# Nanobody variants against the Myxococcota tube protein Hcp

The starting design is a 123-residue nanobody modelled with its CDR3 lying across the strands of Hcp, a type VI secretion system tube protein from Myxococcota.

Target sequence: MPLSAYLRLVGERQGEIRGSVTQKGREGSILVTEVFHSLVGPRDPVTGRPTGKRMHKPFIVTKDLDRSTPLLLSILSHNESIPRWELQFYRSIAIGVERPVFTVQLTNANISSIQFHMLNVRNPGQSRLPEQEEVAFTYQKVVWTWNDGGLSAEDDWLTPR

Starting design: AVQLQASGGGFVQPGGSLRLSCAASGFTDSIGSMGWFRQAPGKEREFVSAIIRKFGDAYYADSVKGRFTISRDNSKNTVYLQMNSLRAEDTATYYCAASKMFWGRSEEDYVYWGQGTQVTVSS

Structure prediction before any mutation:
């Protein structure tokens, strides 16, 4: 069963951007509750053939508000570069045992937007959800790794394709 | 497949220093970070320190911050742990480990393991 994702990143001014996770082994990471990311290859609508370079959309994470929230705001407001960024996905393999299964690494990232929201707490289906923010990251390079066996792919935005 | 070879353990008096080495061979391009765990008799294996192979960022367990320094030499695929101001509680078998991730503080985060090297701190 998929359980959770944890983000770590370094800002060029601030150093490590620490979150509020206290779980042993993941202390100071940022708990991520939703991820949305897409790569788009433009295609001829009639033939299906490629018509241009792939486009990388921002990498969007959703997280509860935590101690990293003002630090991430500072990154955006100062246009601070993020040279290192890593999102770690864990799955339960036994009771009390989790293993990292998938890893996304971004290089030379920046924050392009932060959207804070709180769902309507008077709606019974939403009253248990904490305040959240969506943080969008642009990047120069992305690496995806399936941890078992080390199968990986990478794409560098500035490398001609 | 990555093979790790640790060396540099020994006996030292409290307050002394040792330097551990860990050389990686095989398919080392897959390594995101390398580091050290330790296990004292009757205790669980615990994280000590690691370094991001490509970028050189180092991180430490709280119990060793300020006393231990991890470094790397990528031309030799080797990491070093300089252990200063050693205490009796630093006595343990030290294991070198490698991960595909940049940041890992649990055994489960590490895929490749070397043989242990004994560090003993006593009068």
């Amino acid at each position: 069963m998929p359980l959770s994702a944890y983000l770590r990143l370094v800002g060029e001014r601030q150093g490590e951007i620490r979150g509020s996770v206290t779980q042993k082994g993941r202390e100071g990471s940022i708990l991520v509750t939703e991820v949305f990311h897409s790569l788009v290859g433009p295609r001829d609508p009639v033939t299906g053939r490629p018509t241009g370079k792939r486009m990388h959309k921002p990498f969007i994470v959703t997280k509860d508000l935590d101690r990293s929230t003002p630090l991430l705001l500072s990154i955006l407001s100062h246009n601070e570069s993020i040279p290192r960024w890593e999102l770690q996905f864990y799955r339960s393999i036994a009771i009390g045992v989790e293993r990292p299964v998938f890893t996304v690494q971004l290089t030379n990232a920046n924050i392009s937007s932060i959207q804070f929201h709180m769902l309507n707490v008077r709606n019974p289906g939403q009253s248990r959800l904490p305040e959240q923010e969506e943080v969008a990251f642009t990047y120069q390079k992305v690496v995806w790794t399936w941890n078992d066996g080390g199968l990986s792919a990478e794409d560098d935005w500035l490398t001609p394709r | 497949a990555v093979q790790l070879q640790a060396s540099g353990g020994g006996f030292v008096q409290p307050g002394g220093s040792l330097r551990l080495s860990c050389a990686a061979s095989g398919f080392t391009d897959s390594i995101g970070s390398m580091g050290w765990f330790r296990q004292a008799p009757g205790k669980e294996r615990e994280f000590v320190s690691a370094i991001i192979r490509k970028f050189g960022d180092a991180y430490y367990a709280d119990s060793v911050k300020g006393r231990f320094t991890i470094s790397r030499d990528n031309s030799k695929n080797t990491v070093y742990l300089q252990m200063n101001s050693l205490r009796a509680e630093d006595t343990a078998t030290y294991y070198c480990a490698a991960s595909k991730m940049f940041w890992g503080r649990s055994e489960e985060d590490y895929v490749y393991w070397g043989q242990g090297t004994q560090v003993t701190v006593s009068s």

Numbering is sequential along each chain and follows no antibody scheme. In CDR3, M101, F102 and W103 gather around target E86, with W103 also reaching target R8, V10 and R84. Binder K100 lies against target T145 and G150, and binder D109 hydrogen-bonds to target Y90. From CDR2, F55 rests against target R84, and D57 forms a salt bridge with it.

All structures and binding effects here come from computation, not experiment. Each variant is made from the running best and compared with it.

## 1. K100T

K100T gives a predicted gain in binding. The lysine lies against target T145 and G150, whereas threonine keeps T145, gives up G150 and adds a backbone hydrogen bond to target Q105. A short, β-branched residue may help the loop settle against the target's strands. K100T is carried forward.

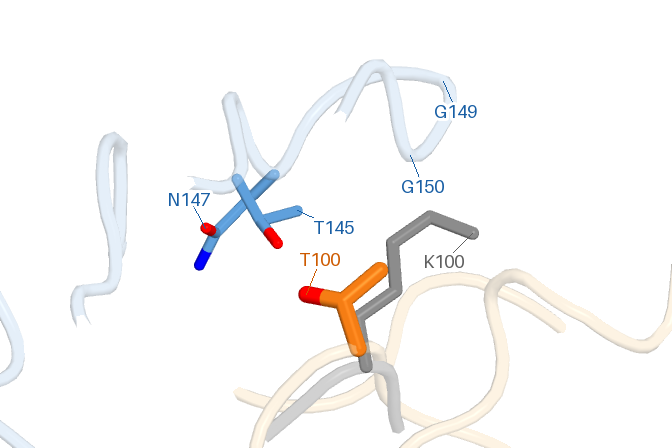
K100T beside target T145, N147, G149 and G150, with the old side chain gray, the new one orange and target residues blue. Dashes in these pictures mark polar contacts in a single prediction; the discussion ignores those that don't recur across predictions.

## 2. K54Y/W103Y

K54Y/W103Y is predicted to bind far worse. Replacing binder K54 removes a positive charge near target K141, while replacing W103 takes the indole away from target R8, V10, R84 and E86. The variant cannot be placed reliably on Hcp, so its contacts are unknown, and the loss cannot be assigned to either mutation.

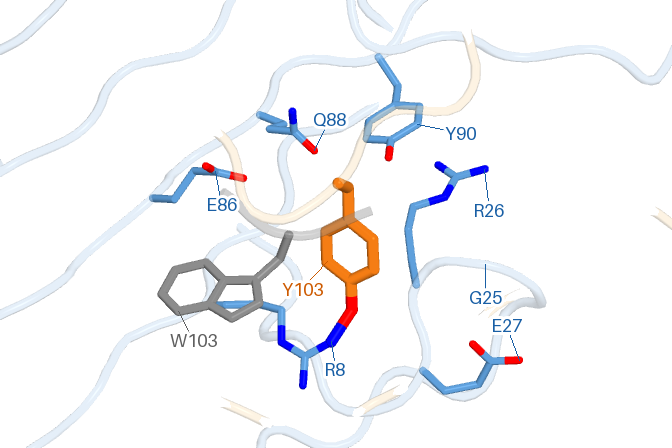
W103Y, shown with target R8, R26, E86, Q88 and Y90.

## 3. M101H/W103S

M101H/W103S is computed to be strongly unfavorable. In the running best, M101 touches target E86, Q88, P100 and T103, next to the patch that W103 covers. Making both side chains polar plausibly removes much of the loop's nonpolar packing, although no dependable binding geometry emerges to confirm this.

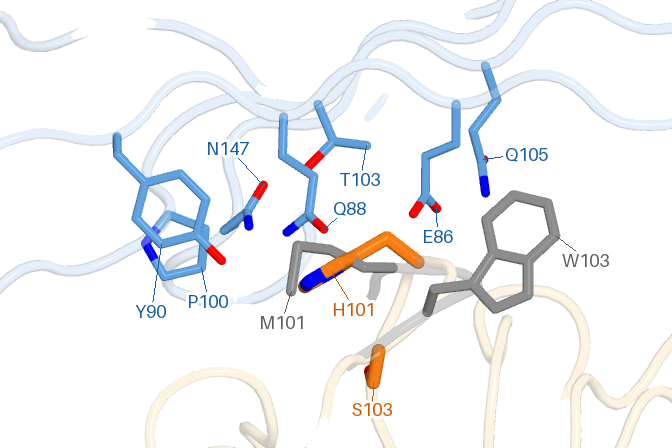
M101H/W103S, shown with target E86, Q88, P100 and T103.

## 4. D57G/E108D

D57G/E108D brings a large predicted loss. Glycine cannot make the salt bridge from binder D57 to target R84, while the shortened residue, E108, only grazes target E98 and P100 beforehand. The salt bridge is the likelier cause, but the mutations are not separated and the variant's placement is uncertain.

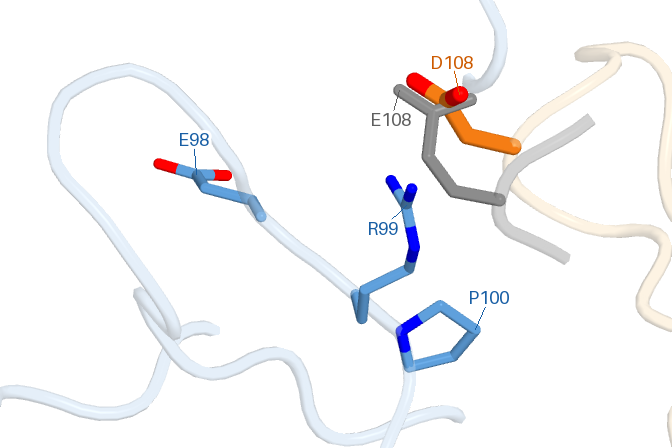
E108D near target E98, R99 and P100.

## 5. F102W

F102W makes a better predicted binder. Tryptophan retains the phenylalanine's contacts with target E86 and Q105, including the backbone hydrogen bond to E86, and extends to target R84 and W85. The larger ring appears to cover more of the strand surface without disturbing the backbone. The running best is now K100T/F102W.

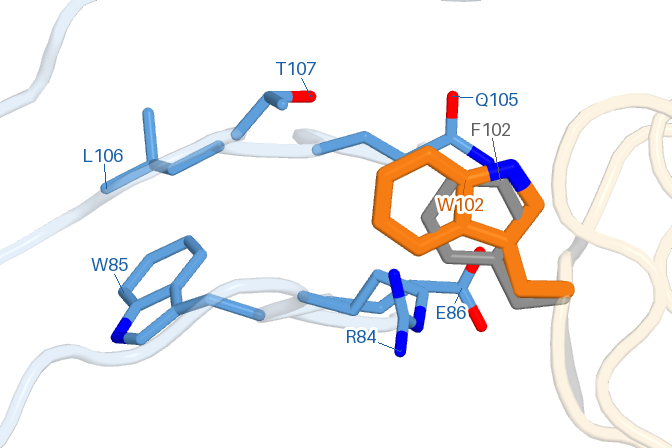
F102W among target R84, W85, E86 and Q105.

## 6. W102Q

W102Q is predicted to be strongly deleterious. The indole spans target R84, W85, E86 and Q105, and with glutamine in its place the nanobody has no well-defined position. Glutamine can also donate a hydrogen bond, so the missing feature is probably the broad aromatic face.

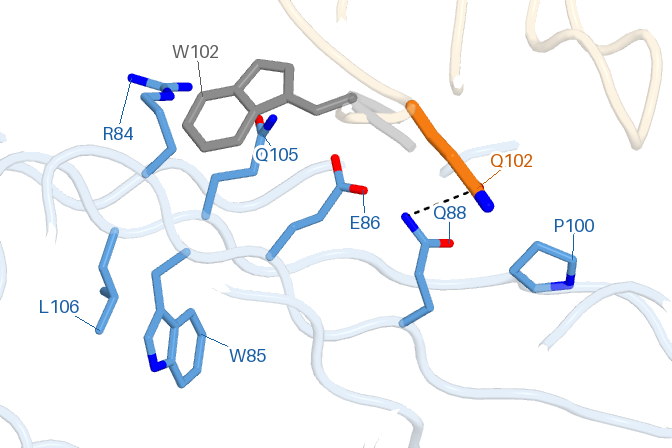
W102Q, shown with target R84, W85, E86 and Q105.

## 7. W103Y/E108K

W103Y/E108K is a much poorer predicted binder. It changes the ring lying against target R8, V10, R84 and E86, and reverses the charge of a residue that brushes target E98, R99 and P100. No trustworthy complex results. Both variants containing W103Y fare badly, which casts suspicion on tyrosine without isolating its effect.

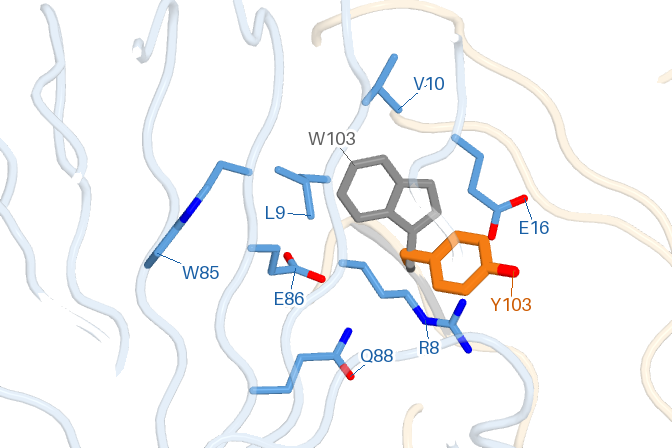
W103Y near target R8, V10, E86 and Q88, with the variant laid onto the earlier design's pose.

## 8. W103Q

For W103Q, the predicted loss is large. Glutamine keeps the contact with target R8 and the backbone hydrogen bond to E86, but loses the packing against V10, R84 and E86 and the backbone bond to Q88. Binder M101 also leaves target T103. A new salt bridge from binder R105 to target E16 and packing of binder D109 against target Y90 do not compensate, suggesting that coverage by the ring matters more.

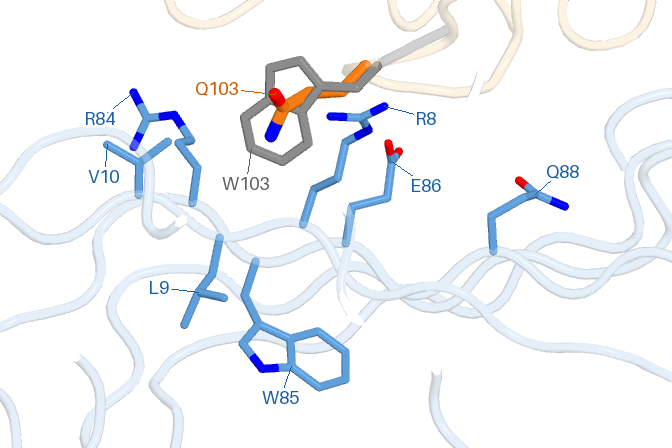
W103Q among target R8, V10, R84, E86 and Q88.

## 9. M101W

M101W is predicted to bind much worse. Methionine fits among target E86, Q88, P100 and T103, while the tryptophan variant finds no convincing fit on Hcp. A rigid double ring may be too bulky for a site that accommodates a slender, flexible chain.

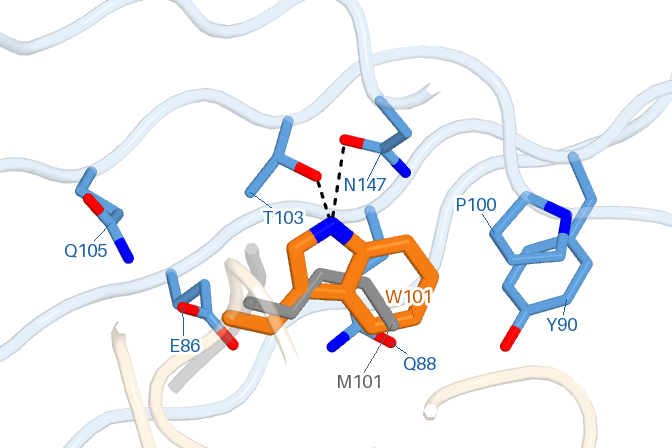
M101W, shown with target E86, Q88, P100 and T103.

## 10. M101H

M101H alone is computed to be highly unfavorable. Histidine still touches target Q88 and T103 and adds a hydrogen bond to Q88, but no longer reaches E86 or P100. A polar ring seems a poor substitute for methionine's pliable, nonpolar chain, even when it finds a partner.

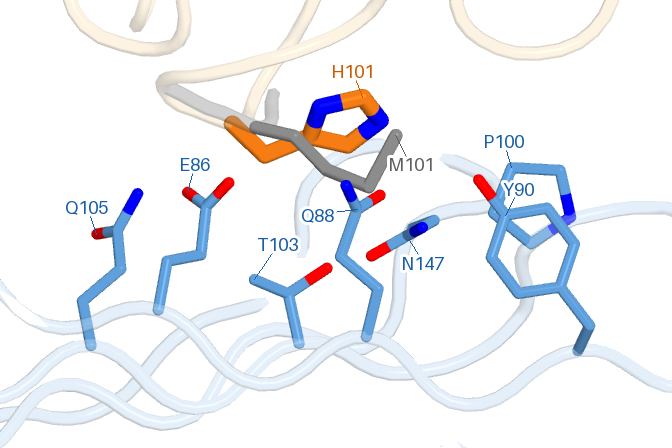
M101H among target E86, Q88, P100 and T103.

## 11. W103F/V111A

W103F/V111A is predicted to be beneficial. Phenylalanine preserves the contacts with target R8, V10, R84 and E86 and the backbone hydrogen bond to E86, though not the one to Q88. Binder residue 111 has no persistent target contact as either valine or alanine.

Elsewhere, binder I52 meets target R84 and binder W102 reaches target L106, while M101 withdraws from target P100 and T103. The smaller ring may let the loops reseat, but an indirect effect of V111A cannot be excluded. Both mutations join the running best.

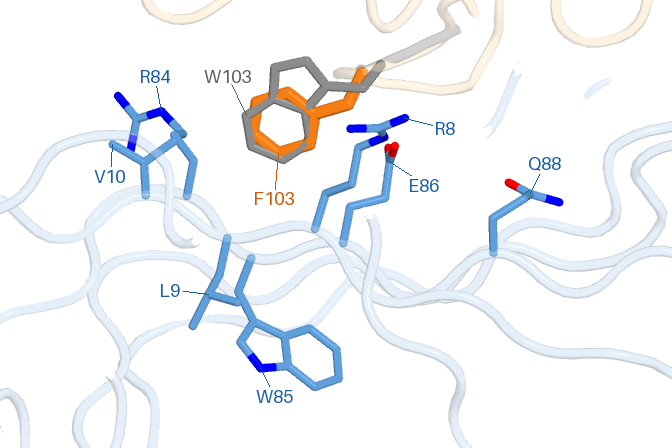
W103F among target R8, V10, R84, E86 and Q88.

## 12. M101L

With M101L, the nanobody is predicted to bind worse. Methionine now rests against only target Q88, whereas leucine touches E86, Q88 and P100, and binder S106 gains contact with target G25. These added contacts do not explain the loss, which is milder than those from histidine or tryptophan in the earlier background.

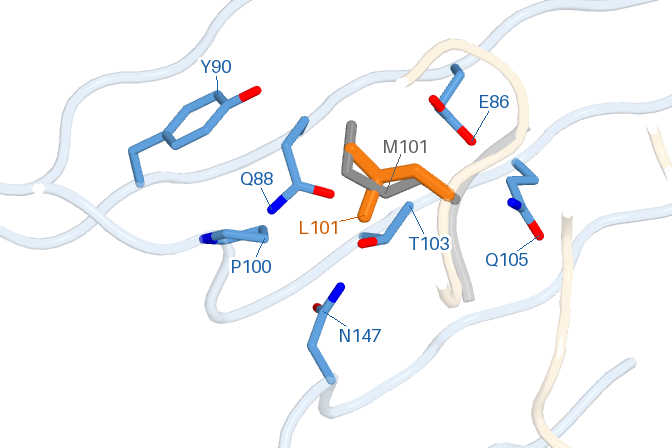
M101L beside target E86, Q88 and P100.

## 13. F103L

F103L produces a large predicted loss. Leucine holds on to target R8, V10 and E86, including the backbone hydrogen bond, but misses R84. Binder W102 also loses its packing against target W85 and E86, and binder T100 loses a hydrogen bond to target N147. New contacts between binder S106 and target G25 do not make up for this. The flat ring may support its neighbors in a way that a branched aliphatic chain cannot.

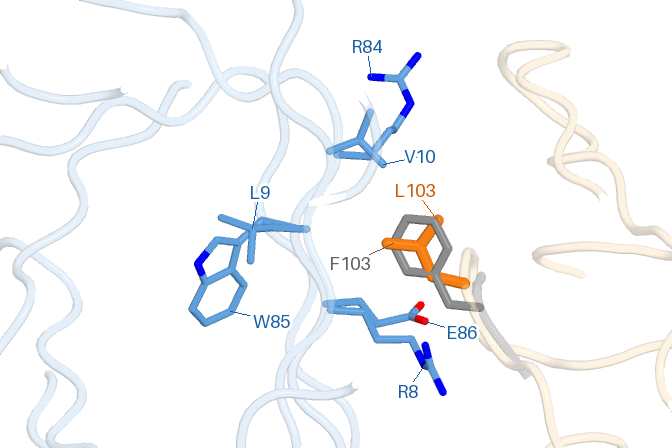
F103L among target R8, V10, R84 and E86.

## 14. F103K

F103K is a far poorer predicted binder. The nanobody adopts a different pose, in which lysine touches target V10 and G15 and hydrogen-bonds with the backbone of E12 and E16. The phenylalanine's contacts with target R8, R84 and E86 are gone. A positive charge is probably unwelcome near those arginines.

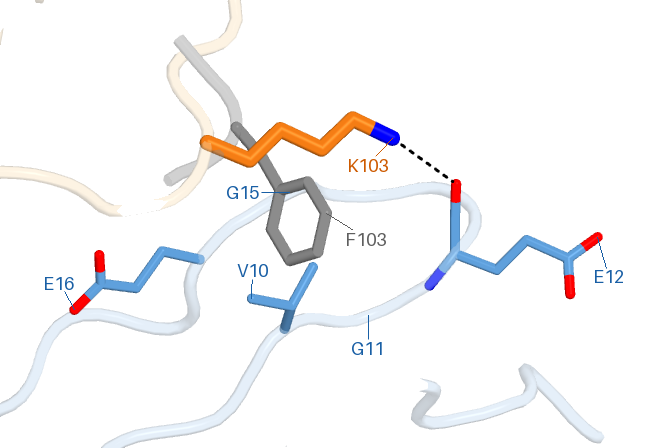
F103K near target V10, E12, G15 and E16, with the old binder laid onto the new pose.

## 15. D109Y

D109Y is predicted to be severely deleterious. The aspartate hydrogen-bonds to target Y90, and the tyrosine variant's position is too uncertain to assign contacts. The cause could be the missing bond, the lost negative charge or the added bulk.

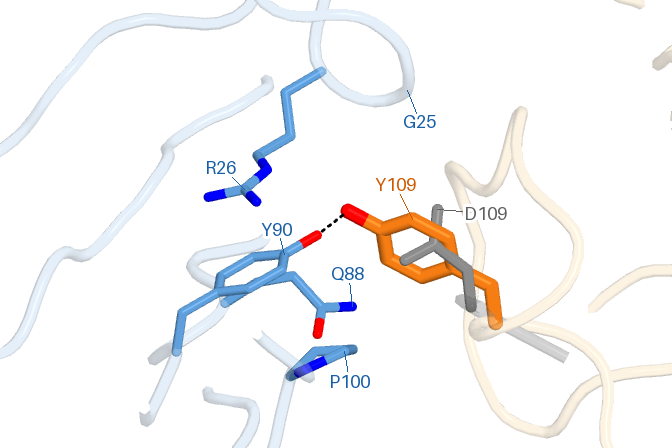
D109Y, shown with target G25, R26, Q88 and Y90.

## 16. I52Y

I52Y is computed to be very unfavorable. Both side chains touch target R84, but with tyrosine present, binder D57 loses its packing against that arginine. The larger residue may crowd the arrangement of CDR2 around R84.

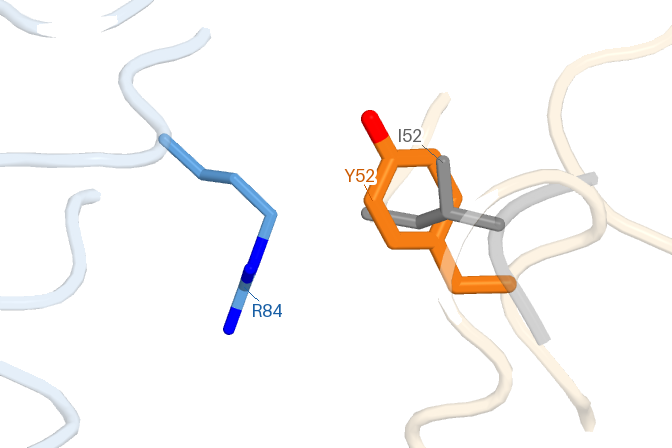
I52Y beside target R84.

## 17. E108Y

E108Y is predicted to be roughly neutral. In the running best, E108 forms a salt bridge with target R26. Tyrosine exchanges this for contact with target V97, and binder M101 regains target P100. The changes may offset one another, and E108Y is not carried forward.

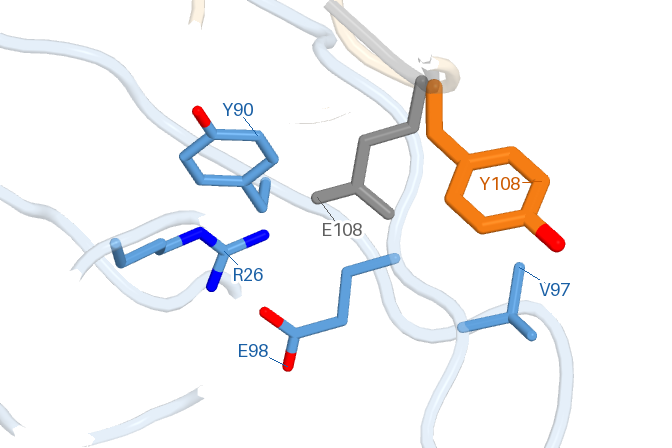
E108Y, shown with target R26, Y90, V97 and E98.

## The final design and what Hcp favors

The best design overall is K100T/F102W/W103F/V111A, which has a confidently modelled interface and is predicted to bind far better than the start.

Final sequence: AVQLQASGGGFVQPGGSLRLSCAASGFTDSIGSMGWFRQAPGKEREFVSAIIRKFGDAYYADSVKGRFTISRDNSKNTVYLQMNSLRAEDTATYYCAASTMWFGRSEEDYAYWGQGTQVTVSS

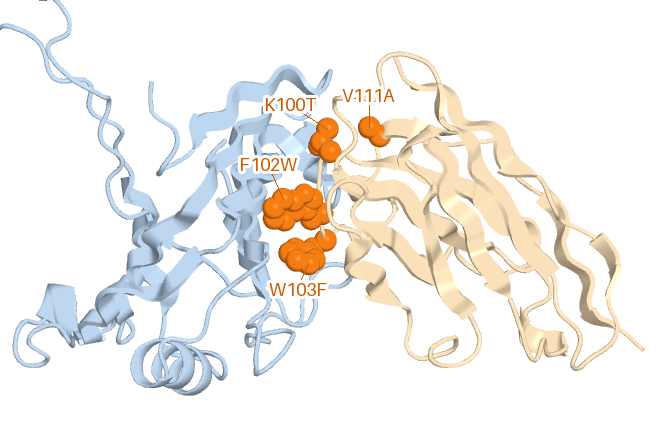
The whole final complex, with Hcp pale blue, the nanobody pale orange and side chains that differ from the start as orange spheres.

The predictions favor an interface built on binder positions 100 to 103, with backbone hydrogen bonds to target Q105 and E86. Threonine is preferred to lysine at 100, and flexible methionine to leucine, histidine or tryptophan at 101. Position 102 does best with tryptophan, spread across target R84 to E86, Q105 and L106. Position 103 favors a largely nonpolar aromatic ring against target R8, V10, R84 and E86, with phenylalanine ranking highest, though only tested alongside V111A.

Around this core, the predictions favor keeping binder I52 and D57 against target R84, and D109 bonded to target Y90, although the evidence for D57 comes from a double mutant. Binder position 108 accepts glutamate or tyrosine. The changes to avoid are glutamine at 102, polar, charged or aliphatic replacements at 103 (possibly including tyrosine), and tyrosine at 52 or 109. In these models, extra contacts at the rim do not repay lost aromatic packing at the center.